Mutations in a nanobody designed against a bacterial PIN-domain protein

The target is a putative bacterial nuclease that contains a PIN domain and is a potential toxin-antitoxin system component.

Target sequence: MKLLLDQNLSRRLLPVLEEAFPGSRHVVQLGMEQASDIAIWEYAAANDFVIATRDRDFLERSVLLGHPPKILQIRLGNCGVQAVADLLLRHRVVLGEFGVDPDKAYLLLP

Starting nanobody, numbered sequentially along the chain: QVQLVESGGGLVQAEGSLRLSCLVSGDIPSYYTMGWYRQAPGKQREFVARIYNSGKTNYADSVRGRFTISKDNSKKTLYLQMGSLQPEDTAVYYCRLYSSGTYWGQGTQVTVSS

Co-folded model of the target and the binder:
């Protein structure tokens, strides 16, 4: 499973996630830091990314349409990069199962 | 496993129409989304149209209003009705199925002459 990190998550997550979620990217790396939600949605769908985000806009679209792409909604409040990294790594097995489950379009964490 | 076989491509004059078909066979999952992509010579593969499991559809801006995606569940077939074809629509068209993984067809050539 590879993640596309939305602008509201830190690029500093990428080195920490490399082993657990190989091939993960941040929208800044793709030159998409100011892209519309629709553009990010279509890029993720075309390139087999799960969108990871703090914003509810992708979740709302997922509820309406389904997948692809799959959506990972991060529901941590004010927290540092390490707290998000620890959350993702702690749930690595559940996230792996989510990535291949055809019946699940989104997942909320925690 | 799922297999996808495209058909209906060919040579057509500008402003003409074609209908592409994609036959789905094998162990078809209960929840899936399907789409069409295309690749012109020297370009990257690009999104054309998608039909979600719910039946809702999305189109690339370049084809909206000219192309229609549909499916027939009884025939296990995805369609792309292409109207008002232009030379820039010339490409290999690929059927795609999304479920627990992704599946691609082998493609069908569409050539639009001026």
């Amino acid at each position: 499973m590879k993640l596309l990190l939305d602008q509201n998550l830190s690029r500093r997550l990428l080195p920490v996630l490399e082993e657990a979620f190989p091939g993960s990217r941040h929208v800044v790396q793709l030159g998409m830091e100011q892209a519309s939600d629709i553009a990010i949605w279509e890029y993720a769908a075309a390139n087999d990314f799960v969108i990871a985000t703090r914003d509810r806009d992708f979740l709302e679209r997922s509820v309406l349409l389904g997948h692809p792409p799959k959506i990972l909604q991060i529901r941590l409040g004010n927290c540092g990069v390490q707290a998000v990294a620890d959350l993702l790594l702690r749930h690595r097995v559940v996230l792996g199962e989510f990535g291949v489950d055809p019946d699940k379009a989104y997942l909320l964490l925690p | 496993q799922v297999q996808l076989v495209e058909s209906g491509g060919g040579l057509v004059q500008a402003e003409g129409s074609l209908r592409l078909s994609c036959l789905v066979s094998g162990d078809i999952p209960s929840y899936y989304t399907m789409g069409w992509y295309r690749q012109a010579p020297g370009k990257q593969r690009e999104f054309v149209a998608r039909i979600y499991n719910s039946g809702k559809t999305n189109y690339a801006d370049s084809v909206r209003g000219r192309f229609t995606i549909s499916k027939d569940n009884s025939k296990k077939t995805l369609y792309l009705q292409m109207g008002s074809l232009q030379p820039e629509d010339t490409a290999v068209y690929y059927c795609r199925l999304y479920s627990s993984g992704t599946y691609w067809g082998q493609g069908t050539q569409v050539t639009v002459s001026s």

Every statement about binding below is inferred from predicted structures, and nothing was measured.

(1) Y52W, in CDR2, is predicted to bind far more weakly than the starting design. The original tyrosine hydrogen-bonds to target W41 and the backbone of target P68, while lying against target L65, G66 and H67. The candidate cannot be placed reliably, so its contacts are unknown. Tryptophan is larger and lacks the hydroxyl, which suggests that the site needs the particular shape and polar tip of tyrosine. The starting design remains the running best.

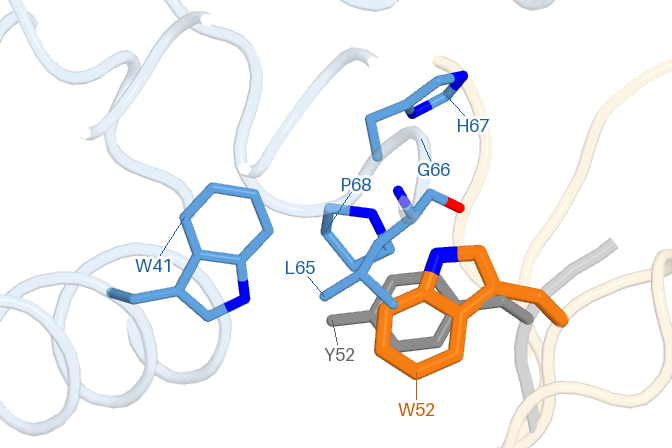
Y52W laid onto the earlier design's pose beside target W41, L65, G66, H67 and P68, with the old side chain gray, the new one orange and target residues blue. Dashes in these pictures mark polar contacts in a single prediction; the discussion ignores those that don't recur across predictions.

(2) S99K, in CDR3, scores below the running best. The serine only grazes target H67 and P102, and the lysine finds no stable partner. Elsewhere, binder Y31 gains a hydrogen bond to the backbone of target H67, but binder F47 leaves target E42 and binder K56 loses its bond to the backbone of target L64. The cost may come from a shift in the wider interface. S99 is retained.

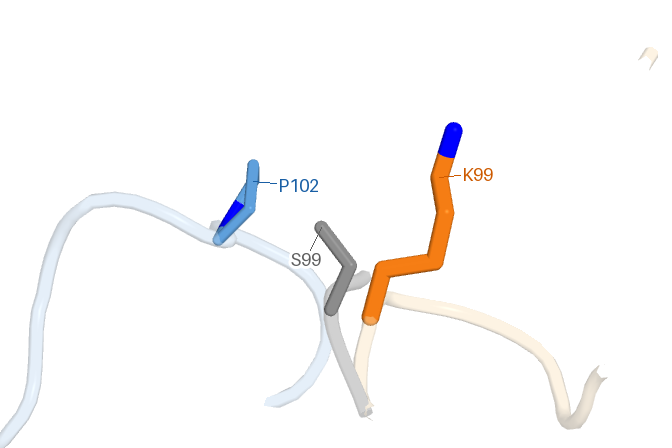
S99K near target P102.

(3) S99H and S100E, made together in CDR3, are strongly disfavored by the calculation. Binder S99 is marginal to the interface, whereas binder S100 rests against target P102. With both replaced, no dependable pose emerges. A bulkier residue at 99 or a negative charge at 100 could be responsible, and this candidate cannot separate the two. Neither mutation is kept.

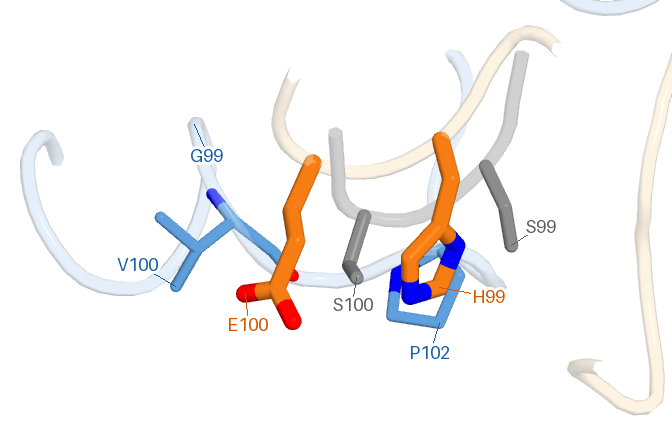
S99H and S100E near target G99, V100 and P102.

(4) N58S, in CDR2, is predicted to bind more tightly. Asparagine and serine alike only skim target E42, and no contact is gained or lost elsewhere, so the contacts do not explain the improvement. This candidate becomes the running best.

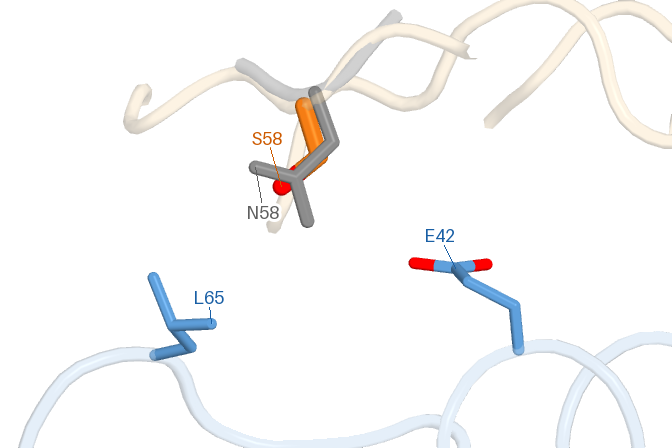
N58S near target E42 and L65.

(5) Y52H with K56L, both in CDR2, scores far below the running best. Binder Y52 bonds to target W41 and covers the stretch from target L65 to H67. Binder K56 donates a hydrogen bond to the backbone of target L64 and leans on target L65. The double mutant has no reliable pose. Histidine has a shorter reach than tyrosine, and leucine has no side-chain donor, so either change might be enough. Both are discarded.

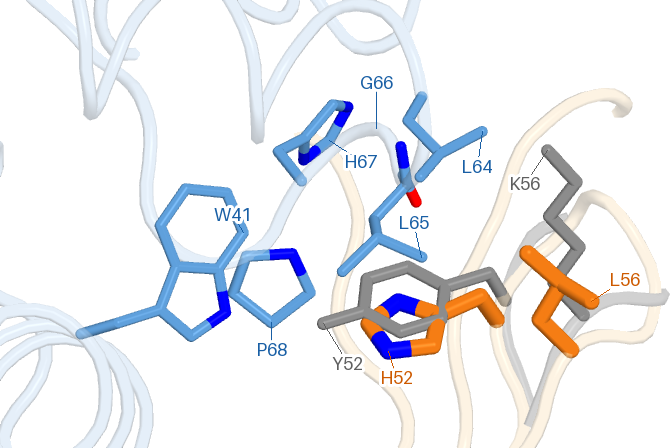
Y52H and K56L beside target W41 and the segment from L64 to P68.

(6) S100R, in CDR3, is favored by the calculation. In the model of the running best, the serine makes only glancing contact with target G99, V100 and P102. The arginine settles against target V100, a helical residue. It forms no salt bridge, so the gain plausibly comes from its long aliphatic stem reaching a nonpolar surface that serine hardly covers. S100R joins N58S in the running best.

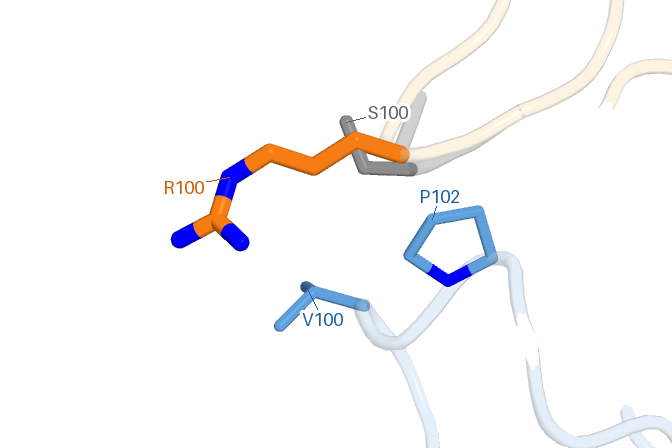
S100R beside target V100 and P102.

(7) Y31L, in CDR1, is predicted to be harmless, scoring about level with the running best. The tyrosine here just brushes target P102 and D103, and the leucine has no persistent contact. Binder Y32 comes to rest on target P102 and binder R96 gains a bond to the backbone of target A46, while binder Y98 parts from target H67. These changes may offset one another, and the ring at 31 appears dispensable. The running best keeps Y31.

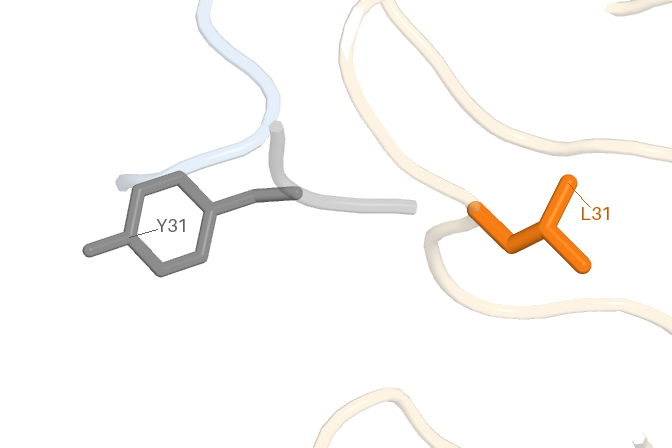
Y31L, with the old binder laid onto the new pose and no target residue close enough to be drawn.

(8) R50Y, in CDR2, is predicted to be very harmful. The arginine forms a salt bridge with E42 on a target helix and also lies against target P68. The calculation finds no convincing pose for the tyrosine variant. A ring might cover a proline, but it cannot supply a positive charge to the glutamate, and losing that pairing is the likely cause. R50 stays.

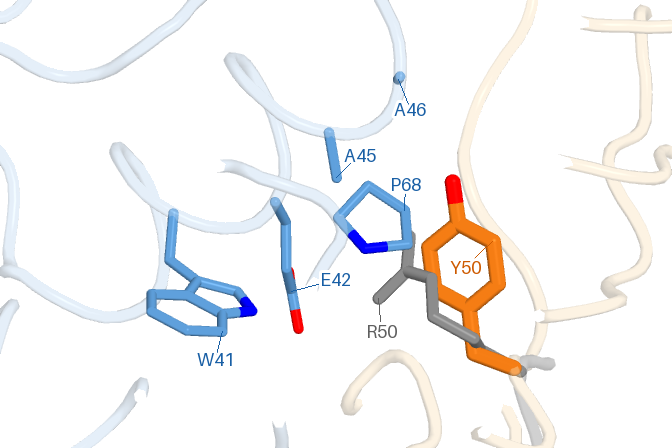
R50Y near target W41, E42, A45, A46 and P68.

(9) Y98K, in CDR3, is predicted to bind much more weakly. The tyrosine sits against H67 and P68 in a target loop, and with lysine in its place the binder's position becomes uncertain. Histidine and proline rings pair well with a flat aromatic face, which a flexible, charged side chain presumably cannot replace. The mutation is dropped.

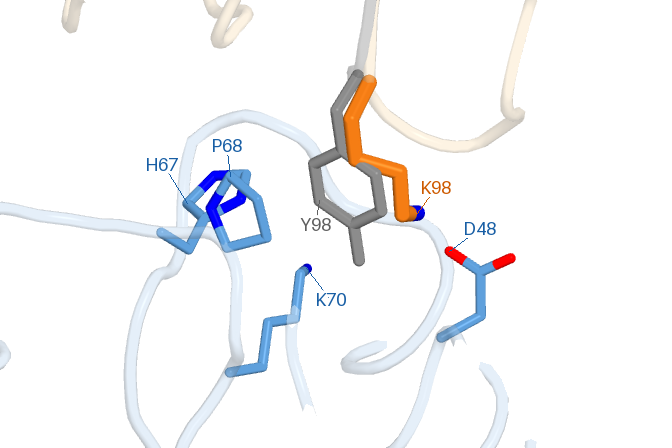
Y98K laid onto the earlier design's pose near target D48, H67, P68 and K70.

(10) Y31F, in CDR1, scores far below the running best. Where tyrosine lightly meets target P102 and D103, phenylalanine lies against target H67. Binder Y52 gains packing and a backbone hydrogen bond at target P68. However, binder K56 and R96 lose their bonds to the backbones of target L64 and A45, respectively, and binder Y98 leaves target H67. Leucine also lacks the hydroxyl and is tolerated, so the penalty more likely reflects the ring's new position and the accompanying rearrangement. Y31F is not adopted.

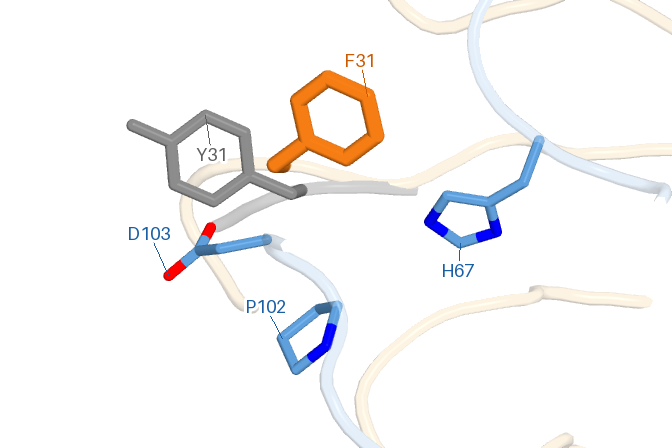
Y31F near target H67, P102 and D103.

(11) Y98W, in CDR3, is predicted to be helpful. The tryptophan gives up the tyrosine's contact with target H67 but stays against target P68 and adds a hydrogen bond to the backbone of target A45. Its indole offers both a broad face and an NH donor, which seems to let one residue engage the target's loop and helix together. Binder Y52 and R96 also gain bonds to the backbones of target P68 and A46, respectively. The running best now carries N58S, Y98W and S100R.

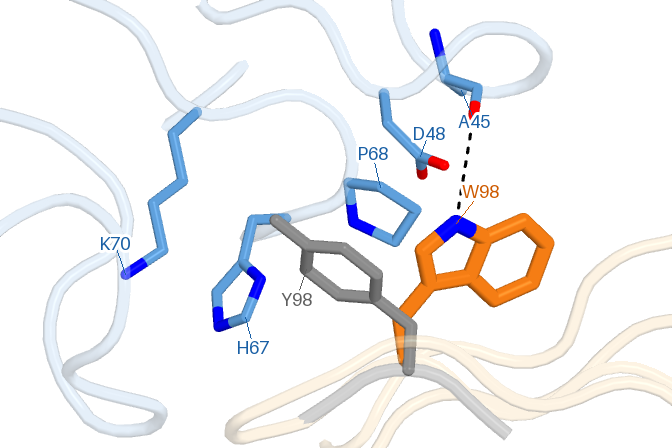
Y98W near target A45, D48, H67, P68 and K70.

(12) K56V, in CDR2, is strongly disfavored by the calculation. Valine preserves the contact with target L65 but cannot make the lysine's hydrogen bond to the backbone of target L64. The interface also shifts. Binder Y31 leaves target H67 and P102 to bond with the backbone of target L65, and binder Y37 trades packing for a backbone hydrogen bond at target A46, which binder F47 now touches. Nonpolar contact alone appears insufficient at 56, in line with candidate 5. K56 is retained.

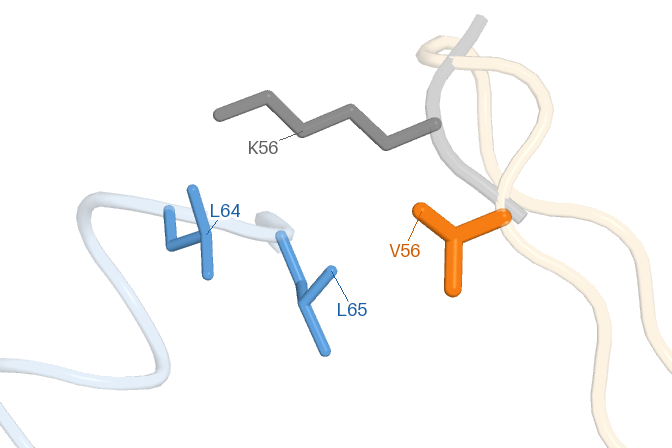
K56V beside target L64 and L65.

(13) Y52N, in CDR2, is predicted to bind far more weakly. In the running best, the tyrosine spans target L65 through P68 and hydrogen-bonds to target W41 and the P68 backbone. The asparagine variant yields no trustworthy pose. Its amide can form hydrogen bonds but is probably too short and small to do the same job. Taken with the tryptophan and histidine candidates, this suggests a need for ring and hydroxyl together. The running best is unchanged.

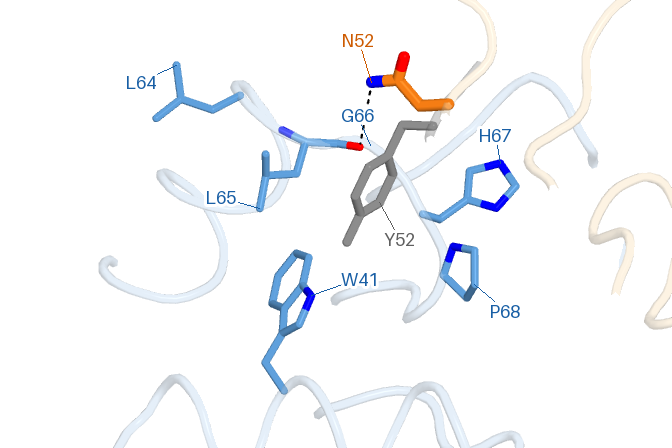
Y52N beside target W41 and the segment from L64 to P68.

(14) Y31T in CDR1, combined with S58V in CDR2, scores above the running best. The tyrosine at 31 lies against target H67 and P102, whereas the threonine contacts target P102 and D103 and hydrogen-bonds to the aspartate. At 58, a serine that scarcely reaches target E42 gives way to a valine resting on target L65. Each pairing makes chemical sense, a hydroxyl with a carboxylate and one branched hydrocarbon with another, but neither mutation is tested alone and the credit cannot be divided. Both enter the running best.

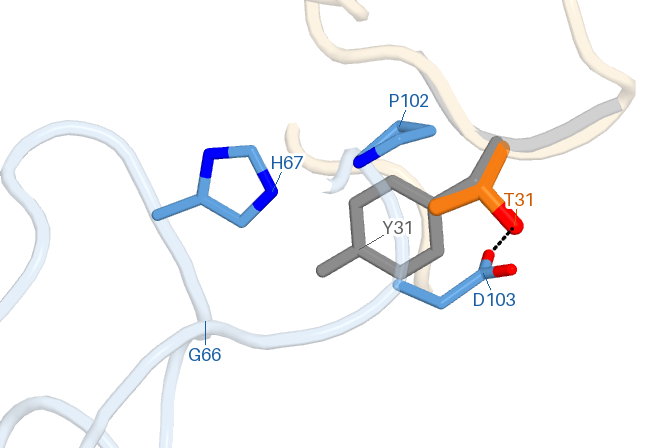
Y31T near target G66, H67, P102 and D103.

(15) W98L, in CDR3, is predicted to be very harmful. Leucine still touches target P68, but it lacks the donor with which tryptophan bonds to the backbone of target A45. The losses spread: binder P29 leaves target P102, binder Y52 no longer packs against target P68, and binder R96 loses its bond to the backbone of target A46. As with lysine, a non-aromatic side chain seems unable to support this part of the interface. W98 stays.

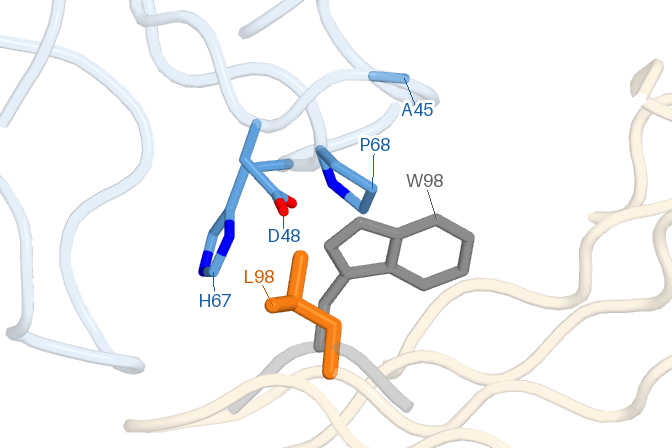
W98L near target A45, D48, H67 and P68.

(16) R96Y, in CDR3, scores far below the running best. The arginine lies against target A46, hydrogen-bonds to the backbones of target A45 and A46, and forms a salt bridge with target D48. Tyrosine holds no lasting contact. Binder W98 loses its bond to target A45 and picks up target H67 and K70, while binder P29 and R50 leave target P102 and P68, respectively. Backbone carbonyls near a helix end, next to an aspartate, suit a positively charged donor, which probably explains why a neutral ring fares poorly. R96 is kept.

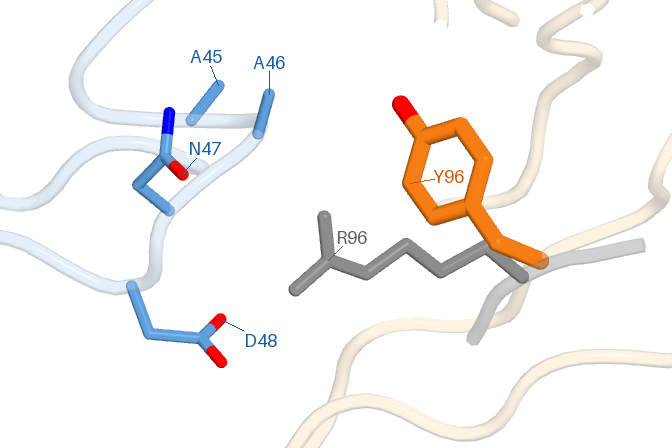
R96Y near target A45, A46, N47 and D48.

(17) S99V with R100F, both in CDR3, is disfavored by the calculation. Valine at 99, like serine, only grazes target P102. Phenylalanine at 100 rests on target P102, giving up the arginine's contact with target V100. That exchange may be unprofitable, although the valine could also carry the penalty through an effect on the binder's loop. Neither mutation is carried forward.

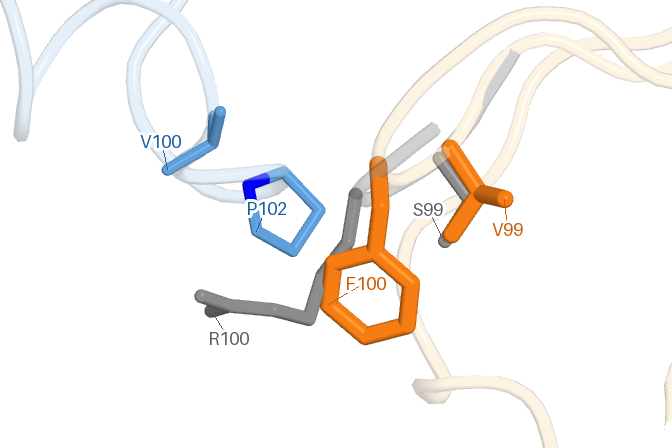
S99V and R100F near target V100 and P102.

(18) S99K, now made in the current running best, is predicted to bind much more weakly. The serine's faint contact with target P102 disappears, and the lysine again has no steady partner. Binder T31 loses its packing against target P102, and binder T102 loses its packing against target D48. Since serine contributes so little directly, the effect is probably indirect, perhaps through the shape of CDR3. The running best stands.

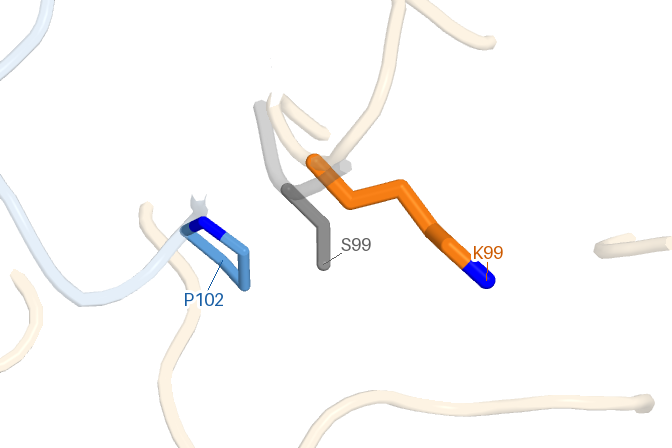
S99K near target P102.

The overall best is candidate 14, which differs from the start by Y31T, N58V, Y98W and S100R. It scores far above the starting design, and its interface is predicted with confidence.

Final sequence: QVQLVESGGGLVQAEGSLRLSCLVSGDIPSTYTMGWYRQAPGKQREFVARIYNSGKTVYADSVRGRFTISKDNSKKTLYLQMGSLQPEDTAVYYCRLWSRGTYWGQGTQVTVSS

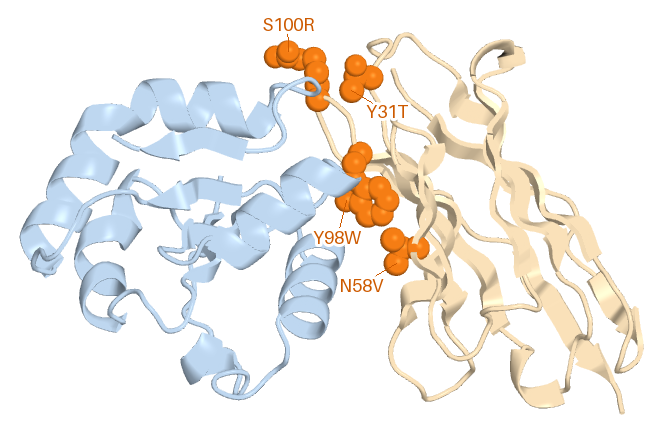
The whole final complex, with the target pale blue, the binder pale orange and the side chains that differ from the start as orange spheres.

The predictions favor a binder that grips the target helix bearing W41 to A46 together with the neighboring segment from L64 to P68. Arginines at binder positions 50 and 96 pair with target E42 and D48, and the one at 96 also bonds to the helix backbone. Position 52 favors tyrosine, covering the target loop and bonding to target W41. Position 56 favors a long donor such as lysine, reaching the backbone of target L64. Position 98 favors an aromatic ring against target P68, preferably tryptophan with its bond to target A45. Binder T33, Y37 and F47 add contacts to the same region, but are not varied here.

At the edges, the calculation favors arginine at binder position 100 against target V100. It also favors, as a pair, threonine at 31 beside target D103 and valine at 58 against target L65. It argues against replacing either salt-bridging arginine with a neutral ring, exchanging the tyrosine at 52, and putting a purely nonpolar residue at 56, a non-aromatic one at 98 or phenylalanine at 31. Position 99 is best left as serine: despite its slight contact with the target, every candidate with a larger residue there is predicted to bind more weakly.